The target is a sortase family protein from Nocardioides scoriae.

Target sequence: MSGGRLRRAAPALLVVGLGVAAGCGTTPSGDAATASSGPTADGTVAPRAVEATPARRAGAQRPEVPQQLLLPAGDAVQLAAVDTRSDGLLEVPDDVRRAGWWRGGARVGDPFGVTLLAGHVDSATQGLGAFASLLEVEAGDHFVLSSATLQQTFVATSRELVEQGPLTGRTDLTDPAGERRIVLVTCAPPYDASRGGYQRLAVVTATSLGAPVRRGGAR

Starting minibinder: KKKKKKVSYYVVDPDIDYDGVKIERIAYQSEYDEDENVYTVYVRIHYEDEDGEDEVIVVEYEYEVDGDEDVDEEAIVEDAIDRALEEEFGIR

Predicted starting complex, target first:
Amino acid sequence: MSGGRLRRAAPALLVVGLGVAAGCGTTPSGDAATASSGPTADGTVAPRAVEATPARRAGAQRPEVPQQLLLPAGDAVQLAAVDTRSDGLLEVPDDVRRAGWWRGGARVGDPFGVTLLAGHVDSATQGLGAFASLLEVEAGDHFVLSSATLQQTFVATSRELVEQGPLTGRTDLTDPAGERRIVLVTCAPPYDASRGGYQRLAVVTATSLGAPVRRGGAR
Amino acid sequence: KKKKKKVSYYVVDPDIDYDGVKIERIAYQSEYDEDENVYTVYVRIHYEDEDGEDEVIVVEYEYEVDGDEDVDEEAIVEDAIDRALEEEFGIR
Repeated sequence: MSGGRLRRAAPALLVVGLGVAAGCGTTPSGDAATASSGPTADGTVAPRAVEATPARRAGAQRPEVPQQLLLPAGDAVQLAAVDTRSDGLLEVPDDVRRAGWWRGGARVGDPFGVTLLAGHVDSATQGLGAFASLLEVEAGDHFVLSSATLQQTFVATSRELVEQGPLTGRTDLTDPAGERRIVLVTCAPPYDASRGGYQRLAVVTATSLGAPVRRGGAR
Repeated sequence: KKKKKKVSYYVVDPDIDYDGVKIERIAYQSEYDEDENVYTVYVRIHYEDEDGEDEVIVVEYEYEVDGDEDVDEEAIVEDAIDRALEEEFGIR
């Protein structure tokens, strides 16, 4: 099939950008490698780049910084923007009652992609952490993510237990595209002080249950 | 409503000059609706504003295409990214 077909396009590539692991009281690990690839348009035959009517700008929006997460049991968790550490772990606020959101991810009102959240299960000096209840989340449970003016409901679809360590092979946790969702990470049992503490991570994925709405309702 | 195919990339190269605008990350998603022959492309740009604050803008474009032609989806996405950079930041 040579006629009528543009230059062969490669299948979409998911470029692994960032390895992330929750820092539940320990372990440094390998760096996340950021790999980027842009399409290269060095063709021997110029394809018909865009043969449609001119691109129609259908909208623009400014997704808002996540400020609060309402957990299924009704507890509200205040959020702080975080980055990865040099060891590849996602920062988590020292206050165990707060959680961090990765600033490189999707925000409230973003139409696609992942908001990655990390929080404590507990700490020796502060007690129970904001994300302790993640260990009991079930499919169908609701989370509400709120920003200055918006809120959006997400419904849990899975909870996984994975070995403690870097999540560099879990590109699905930081996928820049795909279904709009949140991913929540915290430490998980068993606890073994002689092996550095919590041995696993709990990873909860929740998908959007509709578009964001105005926070606080009507006046 | 049928979703067909989604394509995504991160496009940030610290060596590329964006006309002095601090672009931190670009992500996109494209969808093709076979029934309408429309590509929809969302472009999300993370950037640092004049006050040093991290900001995000998301722009949506629609491309009507001839359903009988092979279309270079990568070219559509590149066009959407270029348009978003020019329209929102004046970057060429």

Every structure and outcome here is a model's prediction, plausible but untested by experiment.

## Design 1

Problem. On the binder's strand 4, Arg44 forms a salt bridge with target Asp110, touches Ala106 and Phe112, and hydrogen-bonds to the Phe112 and Pro176 backbone. Helix residue Glu87 pairs with target Arg57. If we introduce p.Arg44Gln and p.Glu87Val, should we expect improvement?

Solution. No, expect a decline, so the start remains the running best. Gln44 retains only a hydrogen bond to target Asp110, and Val87 merely grazes Arg57. Losing the charge pairs probably hurts, though neither edit is isolated.

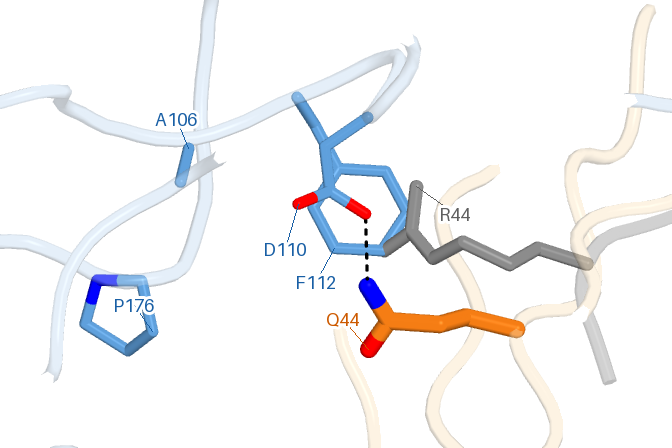
p.Arg44Gln near target Asp110, Phe112 and Pro176, with the old side chain gray, the new orange and target residues blue. These views use one predicted model apiece and draw its polar contacts as dashes; only those that persist from model to model count as bonds in the text.

## Design 2

Problem. Binder Tyr10 (strand 1) rests on target Pro176, Ala27 (strand 3) meets target Phe112, and loop residue Asp70 has no stable contact. Would we regret ordering p.Tyr10Arg, p.Ala27Gly and p.Asp70Tyr?

Solution. Not really; predicted binding is about unchanged, and the start stays. No new residue holds the target steadily, but binder Tyr9 now reaches target Pro176, perhaps compensating.

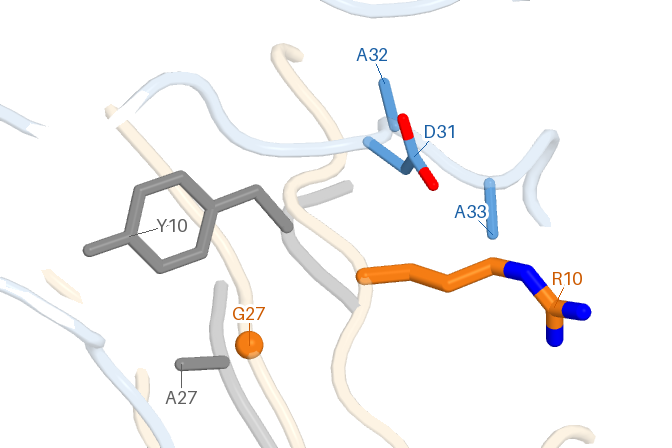
p.Tyr10Arg and p.Ala27Gly with target Asp31, Ala32 and Ala33, the old binder overlaid on the new pose.

## Design 3

Problem. Binder Gln29 (strand 3) touches target Phe112. On strand 5, Val56 contacts target Pro63 and Arg107, while Glu64 brushes Ala52 and Thr53. State how p.Gln29Leu, p.Val56Ala and p.Glu64Pro alter the interaction.

Solution. The predicted interaction is essentially unaltered, and the start stays. Leu29 keeps target Phe112, the smaller Ala56 reaches only Arg107, and Pro64 skims Thr53 and Pro54. These changes may be minor or may cancel.

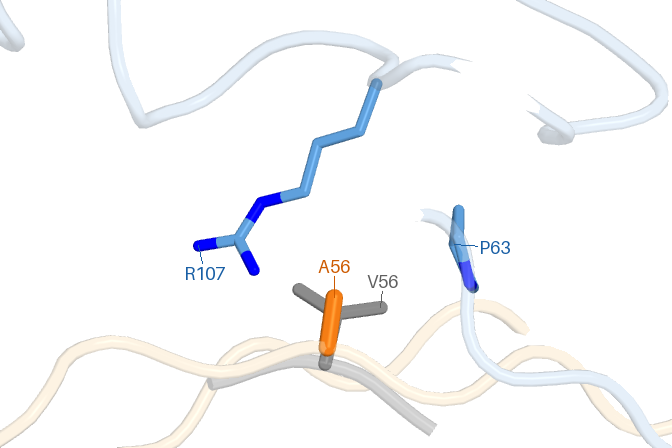
p.Val56Ala near target Pro63 and Arg107.

## Design 4

Problem. Binder Ala27 sits against target Phe112, and helix residue Asp79 grazes target Val50 and Ala55. Is binding preserved with p.Ala27Tyr and p.Asp79Met?

Solution. No, predicted binding is reduced, and both are dropped. Tyr27 contacts target Phe112 and Pro176, while Met79 finds no steady partner. The ring may crowd binder Arg25, which leaves target Trp102 and Gly104, but design 2 loses those contacts too, so the cause is uncertain.

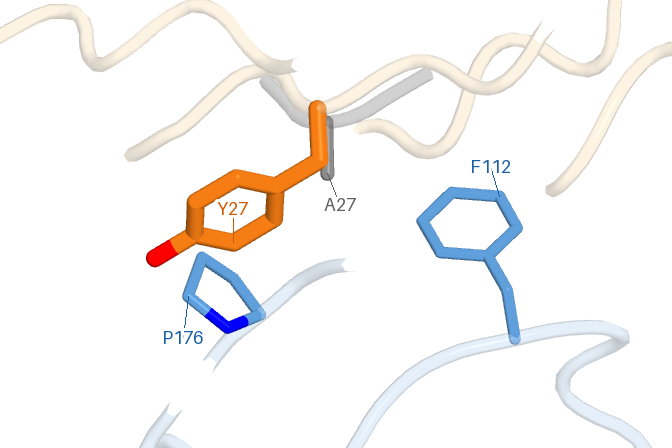
p.Ala27Tyr near target Phe112 and Pro176, the old binder overlaid on the new pose.

## Design 5

Problem. Binder Glu64 lightly touches target Ala52 and Thr53, and Asp70 has no lasting partner. Suppose p.Glu64Arg and p.Asp70Phe are present. Does the binder become poorer?

Solution. No, it is predicted to be about as good, and the start stays. Arg64 lies against target Thr53 and makes a backbone hydrogen bond to it, while Phe70 brushes Arg48. These peripheral contacts apparently add little.

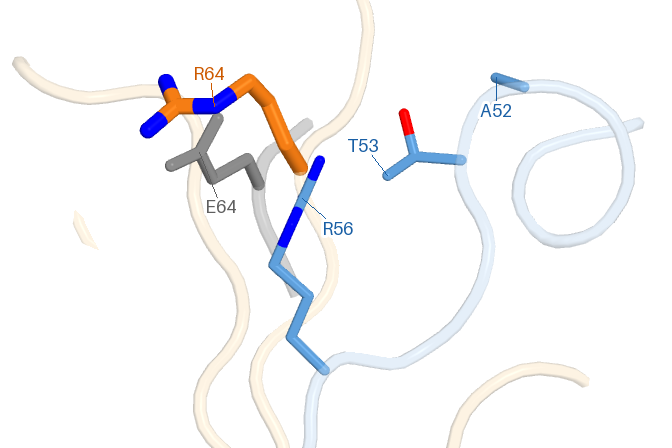
p.Glu64Arg near target Ala52, Thr53 and Arg56.

## Design 6

Problem. Binder Tyr63 (strand 5) leans on target Ala55, loop residue Glu69 grazes target Glu51, and helix residue Glu74 has no stable contact. Identify the impact of p.Tyr63Leu, p.Glu69Gln and p.Glu74His.

Solution. Computed binding strength hardly moves, and the start stays. Leu63 still covers target Ala55, suggesting that an aromatic ring is unnecessary there. Gln69 skims target Ala49 and Glu51, and His74 remains unengaged.

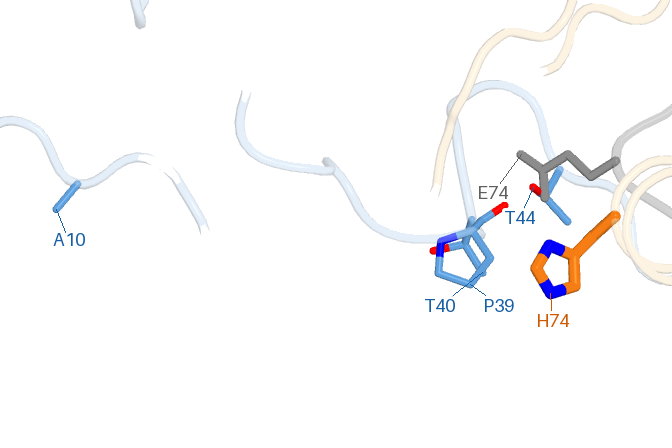
p.Glu74His with target Ala10, Pro39, Thr40 and Thr44.

## Design 7

Problem. On binder strand 5, Val59 contacts target Arg57. Glu62 touches target Ala58 and binds Arg56 through both backbone and salt bridge. Should we expect improvement from p.Val59Ile and p.Glu62Arg?

Solution. No, expect no meaningful change; the start stays. Ile59 keeps target Arg57. Arg62 gives up the salt bridge but retains the backbone bond and the contact with target Ala58, so strand pairing probably matters more than charge here.

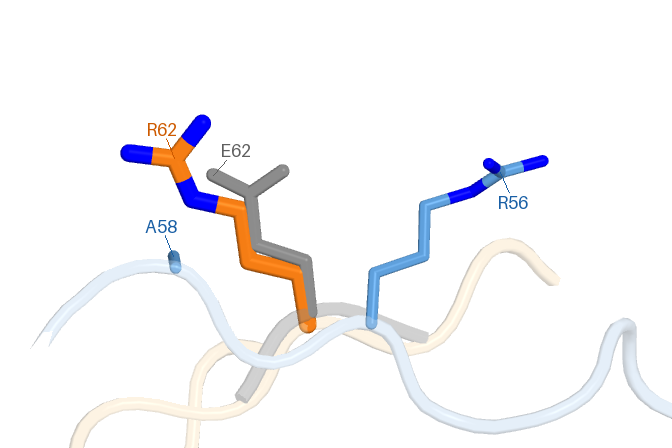
p.Glu62Arg near target Arg56 and Ala58, the old binder overlaid on the new pose.

## Design 8

Problem. Midway along binder strand 5, Glu60 pairs backbone to backbone with target Ala58 and Gly59. Tyr61 lies against target Arg57, the salt-bridge partner of binder Glu87. Would we regret ordering p.Glu60Pro, p.Tyr61Phe and p.Glu87Gln?

Solution. Probably; predicted binding worsens, and all are dropped. Pro60 loses the pairing, Phe61 moves to target Pro54, and Gln87 touches Arg57 without a salt bridge. Proline lacks the backbone NH needed to donate a hydrogen bond, making it a likely contributor.

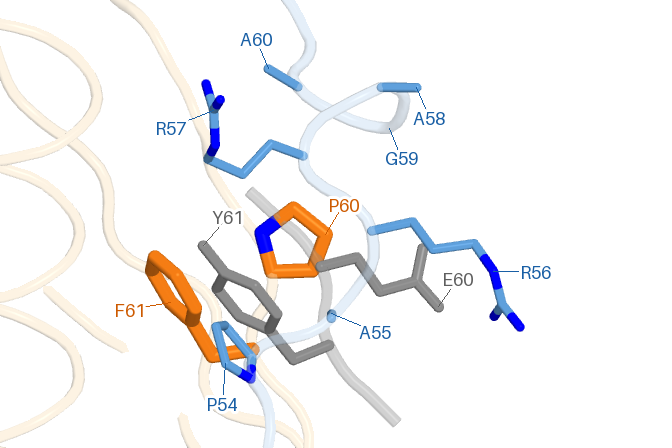
p.Glu60Pro and p.Tyr61Phe along target Pro54 to Ala60.

## Design 9

Problem. Binder Val11 (strand 1) has no steady contact, and Gln29 touches target Phe112. State how p.Val11Ser and p.Gln29Lys alter the interaction.

Solution. The predicted interaction is enhanced, and this becomes the running best. Ser11 grazes target Thr27, Pro176 and Ala177, while Lys29 stays on Phe112. As the binder resettles, its Tyr9 gains target Phe112 and Glu179, and its Arg25 gains Pro176 but loses Gly104. A closer fit to these loops may explain the gain, which neither edit can claim alone.

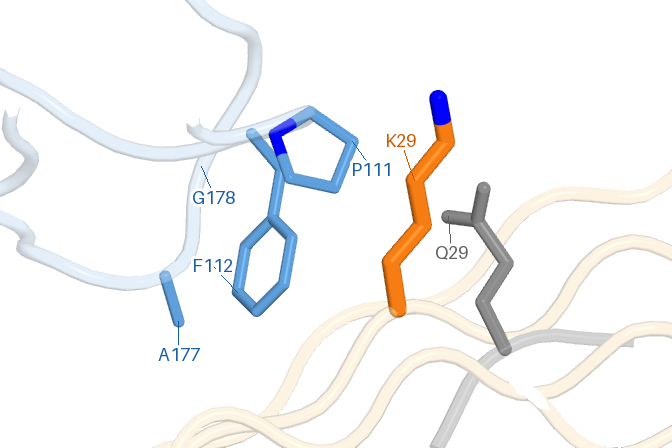
p.Gln29Lys near target Pro111, Phe112, Ala177 and Gly178.

## Design 10

Problem. In the running best, loop residue Pro14 and Glu24 (strand 3) have no stable contacts, while Glu64 pairs with the backbone of target Thr53. Is binding preserved with p.Pro14Val, p.Glu24Arg and p.Glu64Pro?

Solution. It is predicted to be preserved and improved, so all three join the running best. Val14 and Arg24 remain unengaged, Pro64 only skims target Thr53 and Pro54, and binder Arg25 regains target Gly104. The contacts do not clearly explain the gain, and Pro64 also appears in the neutral design 3.

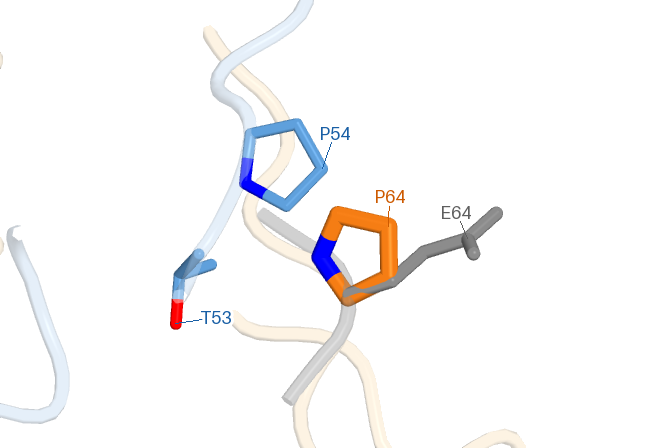
p.Glu64Pro near target Thr53 and Pro54, the old binder overlaid on the new pose.

## Design 11

Problem. Binder Ile26 (strand 3) has no lasting target contact, and helix residue Glu78 rests against target Leu13. Suppose p.Ile26Arg and p.Glu78His are present. Does the binder become poorer?

Solution. Yes, a poorer binder is predicted, and design 10 stays. Neither new residue engages the target. Losing target Leu13 may matter, or a charge replacing the hydrophobic Ile26 may unsettle the binder's own fold.

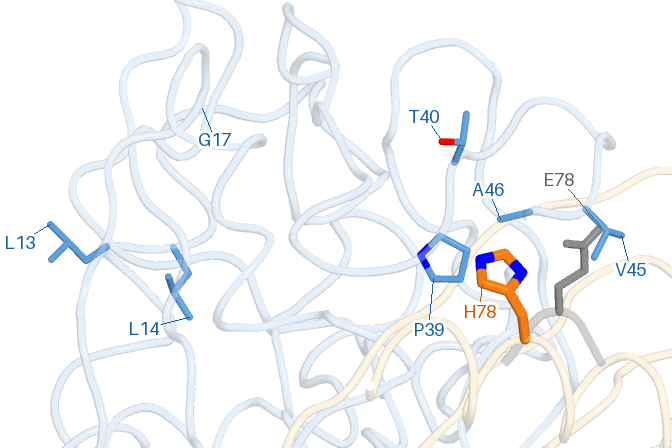
p.Glu78His with target Leu13, Leu14 and Gly17.

## Design 12

Problem. Binder Val12 (strand 1) has no steady contact, and Glu55 (strand 5) forms a salt bridge with target Arg62. Identify the impact of p.Val12Ile and p.Glu55Gln.

Solution. Predicted binding strength is about the same, and design 10 stays. Ile12 is unengaged, and Gln55 only brushes target Arg62 and Arg107. Binder Asp54 also loses its backbone bond to target Arg107, so both that bond and the bridge seem dispensable.

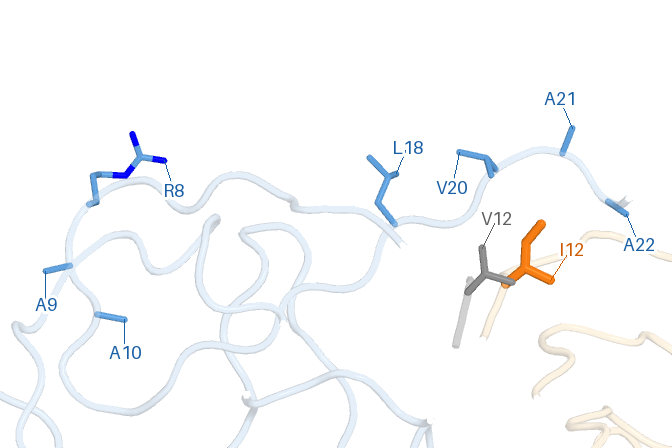
p.Val12Ile with target Arg8, Ala9, Ala10 and Leu18.

## Design 13

Problem. Binder Ser11 sits against target Pro176, Tyr18 (strand 2) has no stable contact, and Lys29 lies on target Phe112. If we introduce p.Ser11Glu, p.Tyr18Asp and p.Lys29Ala, should we expect improvement?

Solution. No, expect a large decline; design 10 stays. Glu11 merely grazes target Pro176, which binder Arg25 loses altogether. Asp18 is unengaged, and Ala29 still meets target Phe112. Added negative charge near target Asp175 and Glu179 could be responsible, as could a weakened binder fold.

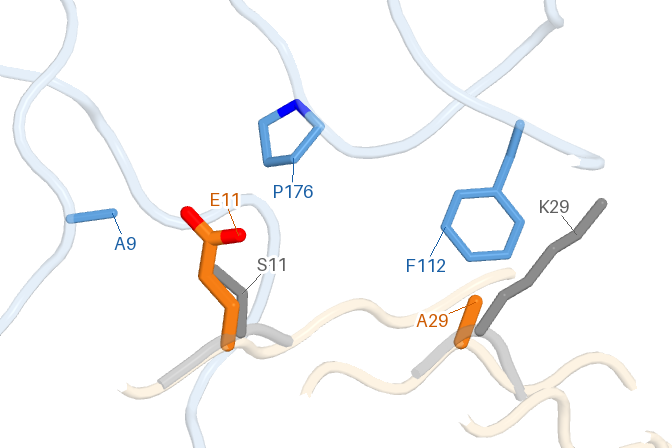
p.Ser11Glu and p.Lys29Ala with target Ala9, Phe112 and Pro176, the old binder overlaid on the new pose.

## Design 14

Problem. Binder Arg25 (strand 3) touches target Trp102, Gly104 and Pro176, hydrogen-bonding to the Gly104 backbone. Tyr63 covers target Ala55, and the terminal Arg92 has no steady partner. Would we regret ordering p.Arg25Phe, p.Tyr63Ala and p.Arg92Gln?

Solution. Probably; predicted binding gets worse, and design 10 stays. Phe25 keeps only target Pro176, and its ring cannot supply arginine's hydrogen bond. Ala63 still meets target Ala55 but offers less surface, and Gln92 is unengaged. Either of the first two edits could explain the decline.

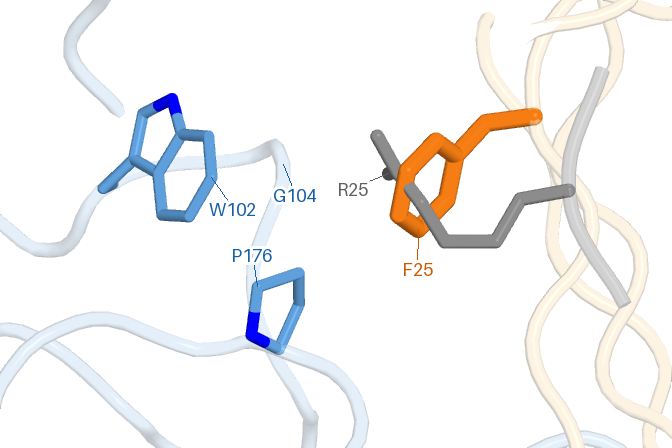
p.Arg25Phe near target Trp102, Gly104 and Pro176.

## Design 15

Problem. Binder Tyr10 grazes target Ala177. On strand 5, Glu55 forms a salt bridge with target Arg62, and Ile57 rests against that same arginine. State how p.Tyr10Ser, p.Glu55Lys and p.Ile57Met alter the interaction.

Solution. The predicted interaction is diminished, and all are dropped. Ser10 still grazes target Ala177, Lys55 brushes Arg107, and Met57 only skims Gln61 and Arg62. Since neutral Gln55 is tolerated, repulsion between lysine and the target's arginines, or looser packing at 57, is likelier than the lost bridge alone.

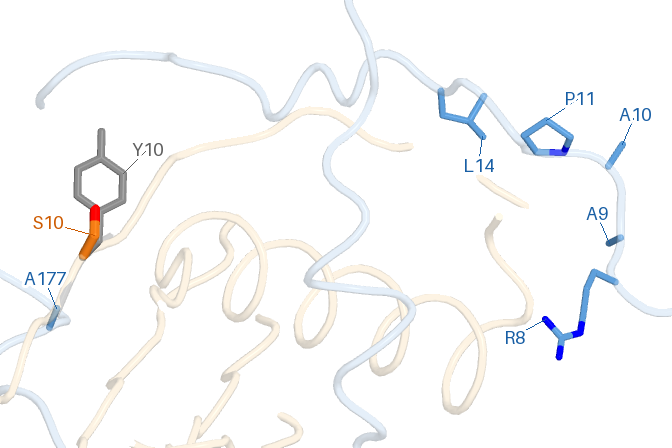
p.Tyr10Ser with target Arg8, Ala9, Ala10 and Ala177.

## What the target wants

The best overall is design 10, predicted to bind better than the start. It carries p.Val11Ser, p.Pro14Val, p.Glu24Arg, p.Gln29Lys and p.Glu64Pro.

Final sequence: KKKKKKVSYYSVDVDIDYDGVKIRRIAYKSEYDEDENVYTVYVRIHYEDEDGEDEVIVVEYEYPVDGDEDVDEEAIVEDAIDRALEEEFGIR

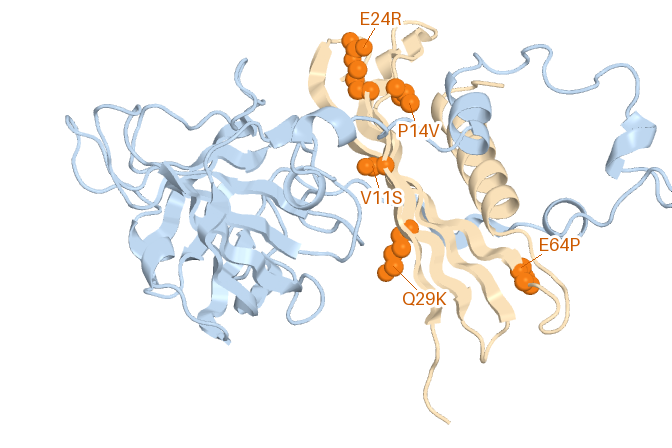
The final complex, target pale blue and binder pale orange, with side chains that differ from the start as orange spheres.

Every design combines edits, so lessons about single positions are inferences. The predictions favor a binder strand that pairs through residues 58, 60 and 62 with the backbone of target Arg56 to Gln61. Avoid proline at binder position 60, although it is accepted at 64.

The target's arginines appear to suit acidic partners: binder Glu87 and Glu88 for target Arg57, and binder Asp54 for target Arg103. Both designs that replace Glu87 fare worse. The charges at binder 55 and 62 seem optional, but lysine at 55 is suspect.

Against the target loops bearing Gly104, Asp110, Phe112 and Pro176, the predictions favor long, hydrogen-bonding arginines at binder 25 and 44, aromatic Tyr9 and Tyr42, a small residue at 27, and serine at 11 together with lysine at 29. They also favor keeping binder Ile26, Ile57, Glu78 and a sizeable hydrophobic side chain at 63, and avoiding the combination of acids at 11 and 18 with alanine at 29.